Engineer: The target is glutaredoxin, a small enzyme family that uses glutathione in thiol-disulfide chemistry; the chain here may be only one domain of it. The binder is a nanobody.
Target sequence: MKQALVYSNGSQECERAKMVLEACGQEVREFLLGADFSDRQFRAEFGSEAEYPQVAIGLNHRGTLKETLKFMSDTGMFV
Starting nanobody: QVQLVESGGGLVQAGGSLRLSCAASGNLLRKYIMGWYRQTPGSQRELVATIIMVRGGPAGNTNYVDSVKGRFTISGDNAKNTVYLQMSSLKPEDTAVYYCNLADIDISEGGLYFYWGQGTQVTVSS
Where on the target does the binder sit?

Analyst: On two helical stretches and the chain's end. The first stretch offers Arg16, Met19, Val20, Glu22, Ala23 and Cys24, with Gly25 just after; the second offers Leu65, Lys66, Leu69, Lys70 and Ser73. Gly76, Met77, Phe78 and Val79 form the tail. Much of this is nonpolar, with a few charges mixed in. Every structure and every outcome discussed here is computed by a prediction model; none has been measured. Numbering simply runs along each chain, not by an antibody scheme.

Engineer: What holds the starting design there?

Analyst: In CDR1, the Lys31 side chain hydrogen-bonds to the backbone of target Phe78, and Ile33 touches Ala23 and Phe78. In CDR2, the Thr50 side chain hydrogen-bonds to the backbone of Ala23, and Ile52 meets Phe78 and Val79. Framework Asn61 pairs with Val79, backbone to backbone. CDR3 supplies Ile105, Ile107, Leu112 and Phe114, all nonpolar. This design is the first template.

Engineer: The first trial pairs K31M in CDR1 with F114Q in CDR3. How does it fare?

Analyst: The pair is strongly disfavored by the calculation, so the template stays. Met31 still touches Phe78, but the hydrogen bond is gone, as methionine's side chain has no group to make one. Gln114 keeps Phe114's contacts with Arg16 and Met19. Elsewhere, Thr50 loses its hydrogen bond to Ala23 and Ile33 its contact with Phe78. A likely reason is the lost polar anchoring, though the two substitutions can't be separated.

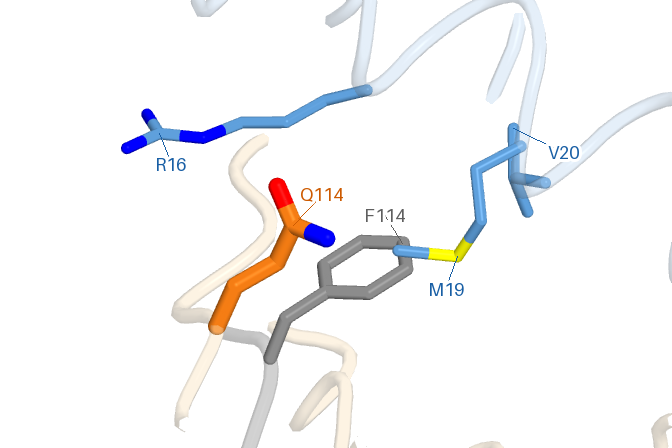
Close-up of F114Q, with the old side chain in gray, the new one in orange and target residues Arg16, Met19 and Val20 in blue. Here and below, any dashes link polar atoms that lie close in one sampled model; the text goes by what most predictions agree on, which may be fewer bonds.

Engineer: Next is I105L, in CDR3, which swaps one branched nonpolar side chain for another of the same size.

Analyst: It is a predicted gain, and Leu105 enters the template. Both side chains rest against target Phe78, and nearby Ile107 even loses its contact with Leu69. The contacts listed don't explain the improvement.

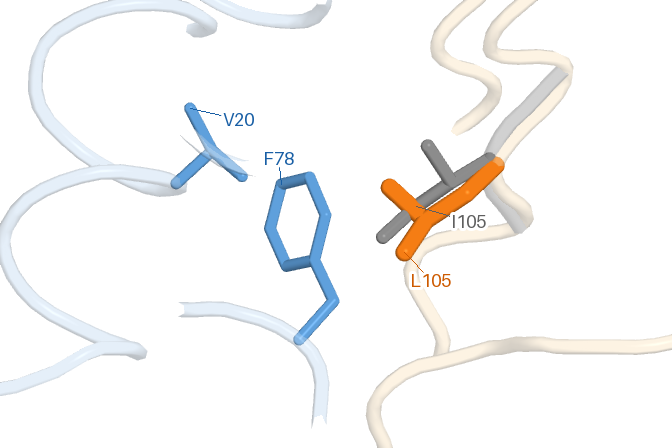
Close-up of I105L, with target residues Val20 and Phe78.

Engineer: Then I52L in CDR2 together with G110S in CDR3?

Analyst: Computed binding goes down sharply, and neither substitution is kept. In the template, Ile52 lies against Phe78 and Val79, while Gly110 only grazes Lys66 and Leu69. With both changed, the model can't settle on a reliable placement of the binder, so there are no new contacts to interpret. Which substitution is responsible stays open.

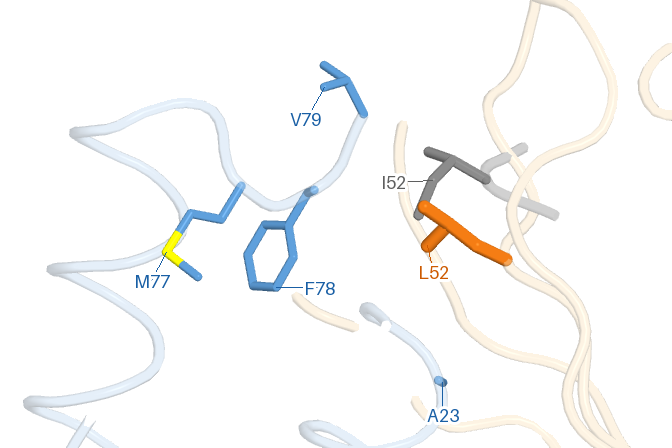
Close-up of I52L, with target residues Ala23, Met77, Phe78 and Val79.

Engineer: F114R is tried alone. It puts a positive charge where Phe114 touches Arg16 and Met19.

Analyst: It is far inferior by the score, and Phe114 remains. Again the model finds no placement it trusts. A plausible reason is charge: arginine would sit close to the target's own Arg16, and like charges repel.

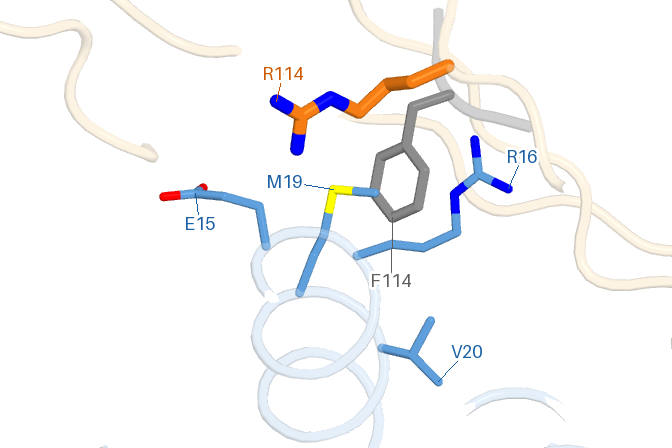
Close-up of F114R, with target residues Glu15, Arg16, Met19 and Val20.

Engineer: Two CDR3 substitutions come together next: A103L, where alanine has no steady target contact, and L112V, where leucine touches Arg16, Val20 and Leu65.

Analyst: Predicted affinity increases, and both join the template. Leu103 now reaches Met19. Val112 keeps Arg16 and Val20, exchanges Leu65 for Leu69, and its backbone hydrogen-bonds to Arg16. Ile107 regains Leu69, while framework Tyr37 gives up Met19. Added nonpolar contact probably helps, but the trial doesn't show how the gain divides between the two.

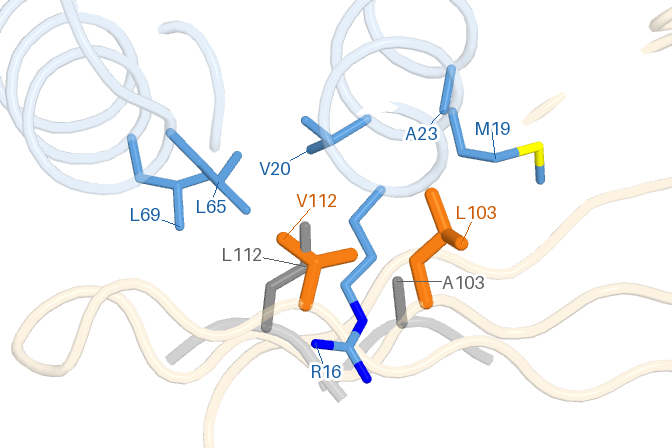
Close-up of L112V and A103L, with target residues Arg16, Met19, Val20, Ala23, Leu65 and Leu69.

Engineer: What about E109L with G111P? Both positions are in CDR3, where Glu109 grazes Lys66 and Gly111 grazes Leu69.

Analyst: A large predicted loss, so the template is unchanged. Neither new residue holds a steady contact. Tyr37 regains Met19 and the Asn63 side chain hydrogen-bonds to the backbone of Glu22, yet Ile33 loses Phe78 and Ile107 loses both Phe78 and Ser73. Less nonpolar contact with Phe78 may account for the drop. The pair leaves the culprit unidentified.

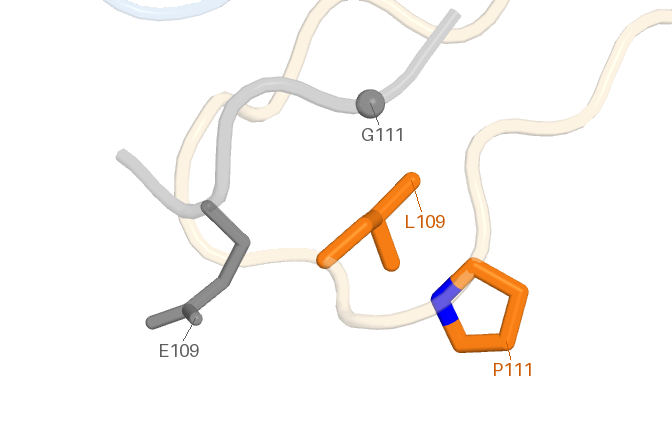
Close-up of E109L and G111P, with no target residue near enough to be drawn.

Engineer: L105I puts isoleucine back at position 105, now beside Leu103 and Val112.

Analyst: It is disfavored by the calculation, and Leu105 stays. Isoleucine actually touches more of the target, adding Val20 and Leu69 to Phe78, while Ile107 loses Leu69. A tally of contacts would not have foretold this, but it agrees with the earlier gain from I105L.

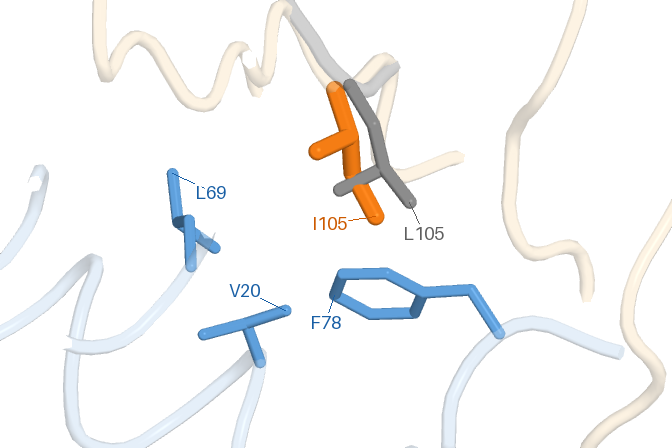
Close-up of L105I, with target residues Val20, Leu69 and Phe78.

Engineer: And L105F, with an aromatic ring facing Phe78?

Analyst: Also inferior by the score, so Leu105 is retained. Phe105 keeps the Phe78 contact, Ile107 adds Lys70, and the backbone of Ser108 gains a hydrogen bond to Lys66. These additions don't explain the loss; phenylalanine's larger size may suit the spot poorly.

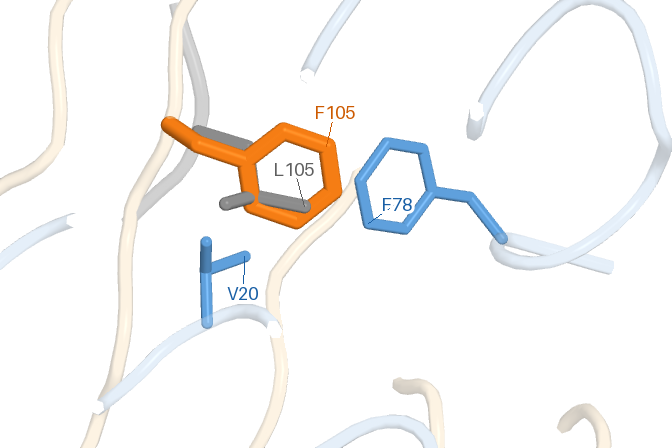
Close-up of L105F, with target residues Val20 and Phe78.

Engineer: S108E places a negative charge in CDR3 near target Lys66, which Ser108 only grazes.

Analyst: Computed binding hardly moves, and the template keeps serine. Glu108 still only grazes Lys66, and Ile107 loses Leu69. Opposite charges attract, but without a firm contact that attraction probably counts for little.

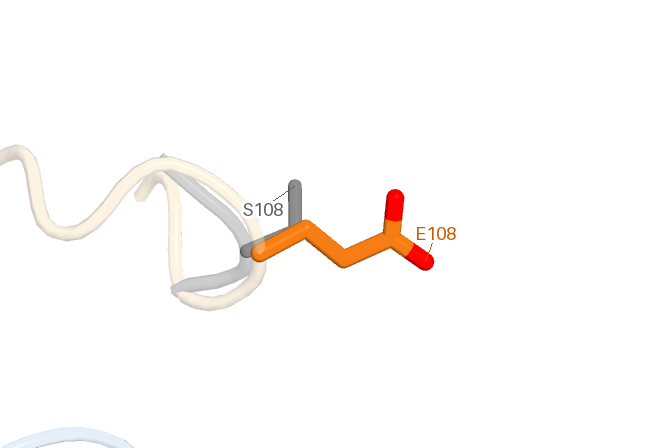
Close-up of S108E, with no target residue near enough to be drawn.

Engineer: At the same position, S108A removes the hydroxyl instead.

Analyst: There is no real change in predicted affinity here either, and Ser108 stays. Alanine grazes Lys66 just as serine does. The hydroxyl seems to do little for the interface.

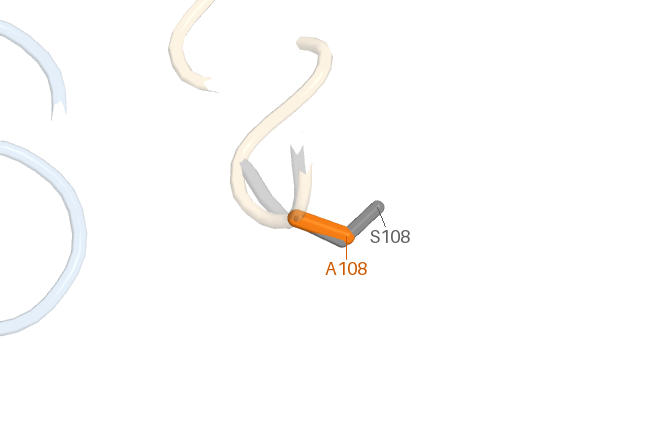
Close-up of S108A, with no target residue near enough to be drawn.

Engineer: I33Y in CDR1 and V112W in CDR3 are tried together, both putting large aromatic side chains in place of smaller ones.

Analyst: The score falls a long way, and neither is adopted. Ile33 had touched Ala23 and Phe78; Val112 had touched Arg16, Val20 and Leu69 and made its backbone hydrogen bond to Arg16. With the substitutions, the model offers no dependable placement. Excess bulk is a reasonable suspicion, but the blame can't be assigned to either one.

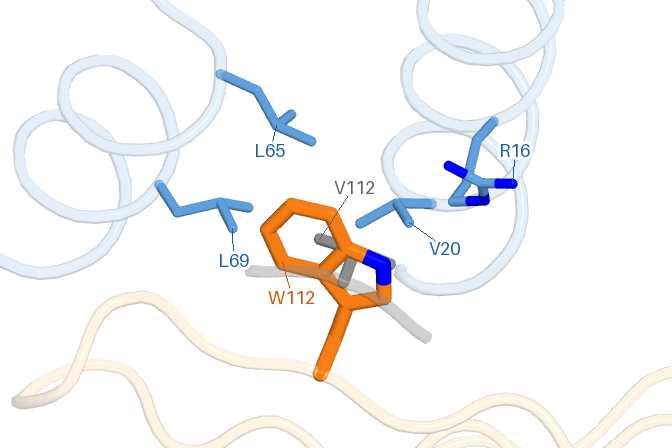
Close-up of V112W, with target residues Arg16, Val20, Leu65 and Leu69.

Engineer: Another pair brings in tryptophan: T50W in CDR2 and G111W in CDR3.

Analyst: Strongly disfavored by the calculation; the template stands. Trp50 keeps a side-chain hydrogen bond to the backbone of Ala23 and adds contact with Glu22. Trp111 reaches Glu13, and Tyr37 regains Met19. So contacts are gained, not lost, and they don't explain the result. Nor does the pair show which tryptophan matters more.

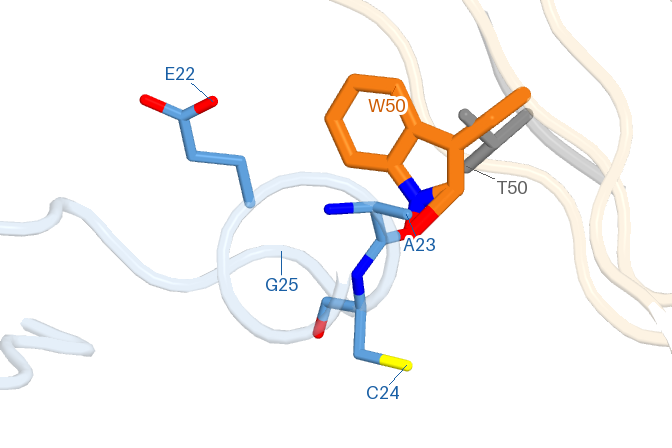
Close-up of T50W, with target residues Glu22, Ala23, Cys24 and Gly25.

Engineer: F114P returns to the position facing Arg16 and Met19, with a smaller side chain that is still nonpolar.

Analyst: It is superior by the score, and Pro114 enters the template. Proline touches the same two target residues as phenylalanine did. One inference is that this spot accepts a compact nonpolar group, though the unchanged contacts don't prove it.

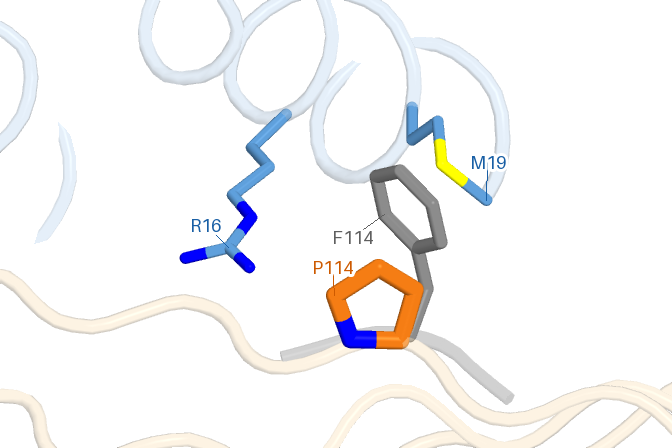
Close-up of F114P, with target residues Arg16 and Met19.

Engineer: T50V is then combined with P114T. One loses a hydroxyl, the other gains one.

Analyst: A steep predicted loss, and both are dropped. The binder settles in a different pose: Val50 now meets Met19, and Thr114 only grazes Lys66. Valine's side chain can't form the hydrogen bond that Thr50 makes to Ala23, which may contribute. With the whole pose shifted, the two effects can't be told apart.

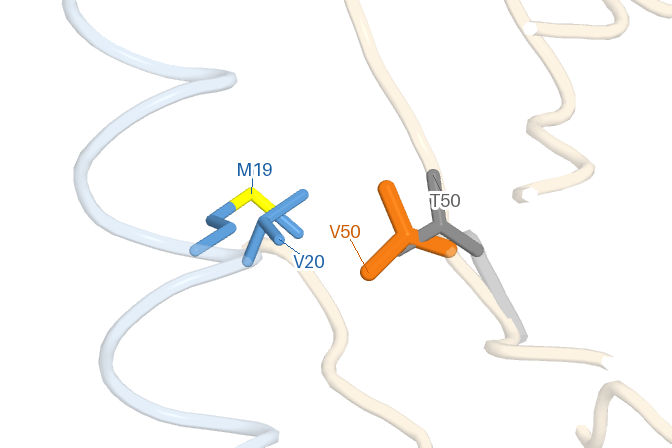
Close-up of T50V, with the old binder laid onto the new pose and target residues Met19 and Val20.

Engineer: I33W in CDR1 with I107W in CDR3?

Analyst: Predicted affinity decreases greatly, so both isoleucines stay. Trp33 adds Val20 and Cys24 to Ala23 and Phe78, and Trp107 keeps Leu69, Ser73 and Phe78. Yet Asn61 loses its backbone pairing with Val79, Asn63 loses Cys24, and Leu103 loses Val20. The larger side chains may disturb their neighbors, but this trial alone can't say which does so.

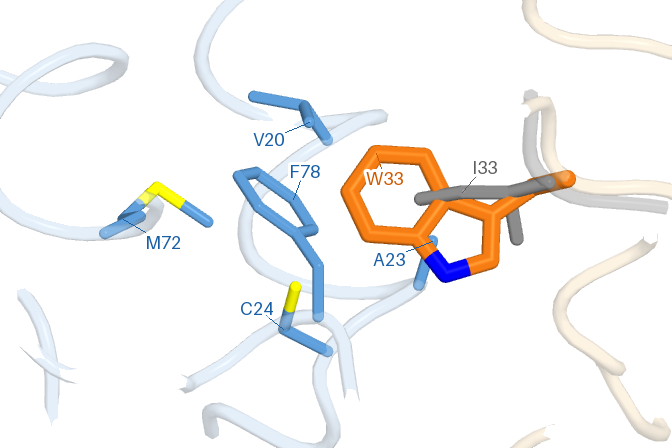
Close-up of I33W, with target residues Val20, Ala23, Cys24, Met72 and Phe78.

Engineer: I33W by itself, then, with Ile107 left in place?

Analyst: Computed binding still drops far below the template, which keeps Ile33. Trp33 again gains Cys24, and Leu105 gains Val20, but Ile52 loses Phe78, Asn63 loses Cys24, and the pairing of Asn61 with Val79 disappears again. I33W is therefore harmful on its own in the model, probably through its size. The effect of I107W remains unknown.

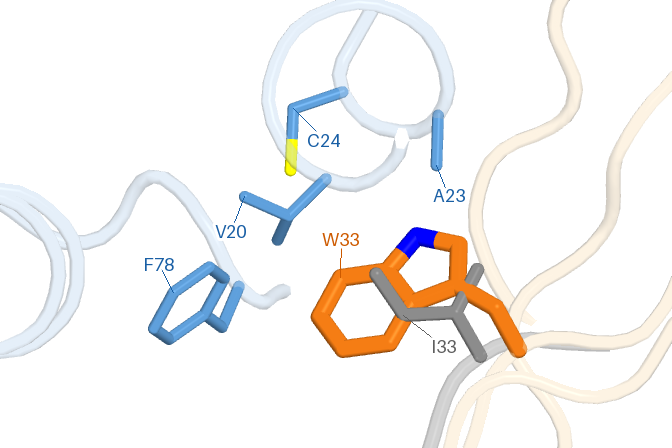
Close-up of I33W on its own, with target residues Val20, Ala23, Cys24 and Phe78.

Engineer: E109S removes a negative charge from CDR3 near target Lys66.

Analyst: The score is about level with the template, and Glu109 is kept. Serine grazes Lys66 much as glutamate did, so the charge appears to add little.

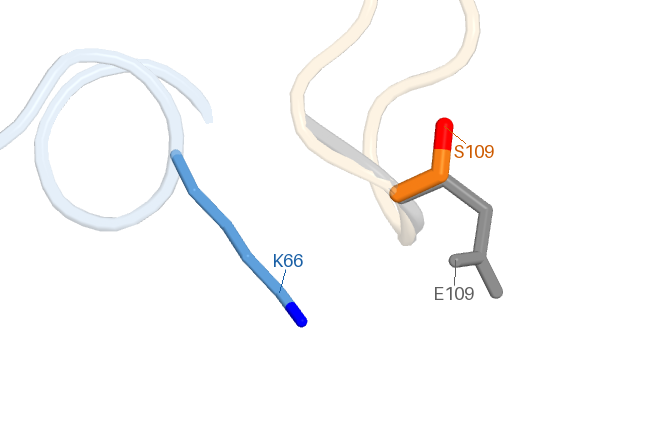
Close-up of E109S, with target residue Lys66.

Engineer: Which design stands as the overall best?

Analyst: The template carrying A103L, I105L, L112V and F114P, a large predicted gain over the start.
Final nanobody: QVQLVESGGGLVQAGGSLRLSCAASGNLLRKYIMGWYRQTPGSQRELVATIIMVRGGPAGNTNYVDSVKGRFTISGDNAKNTVYLQMSSLKPEDTAVYYCNLLDLDISEGGVYPYWGQGTQVTVSS

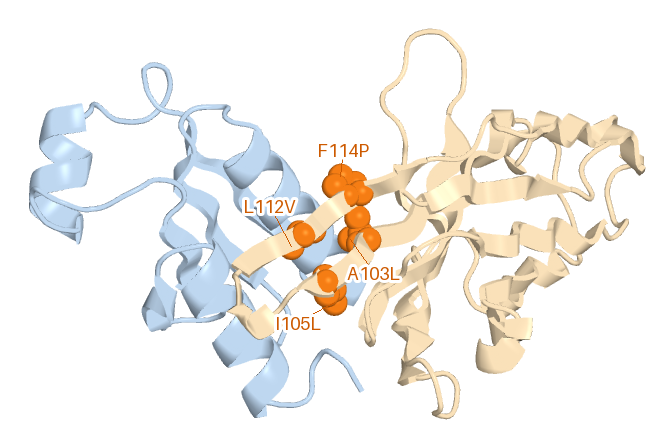
The whole final complex, with the target in pale blue, the binder in pale orange and the side chains that differ from the start as orange spheres.

Engineer: What does this target want from a binder?

Analyst: The predictions favor nonpolar CDR3 side chains of moderate size against the helices and Phe78. Leucine at 105 outranks both isoleucine and phenylalanine. Leu103 and Val112 are favored as a pair, touching Met19, Val20, Arg16, Leu65 and Leu69. At 114, facing Arg16 and Met19, compact proline does best and arginine is to be avoided; glutamine and threonine appear only in losing pairs, so the case against them is weaker.

In CDR1, position 33 wants isoleucine against Ala23 and Phe78. Tryptophan there is strongly disfavored, and tyrosine is doubtful, having been tried only alongside V112W. The side-chain hydrogen bonds from Lys31 to Phe78 and from Thr50 to Ala23 look worth keeping, as do Ile52 and the pairing of Asn61 with Val79, though no trial isolates any of them. Positions 108 and 109 tolerate the small or polar residues tried singly, so they offer freedom rather than predicted gains. Finally, extra contacts are no guarantee: several substitutions that add them still score worse.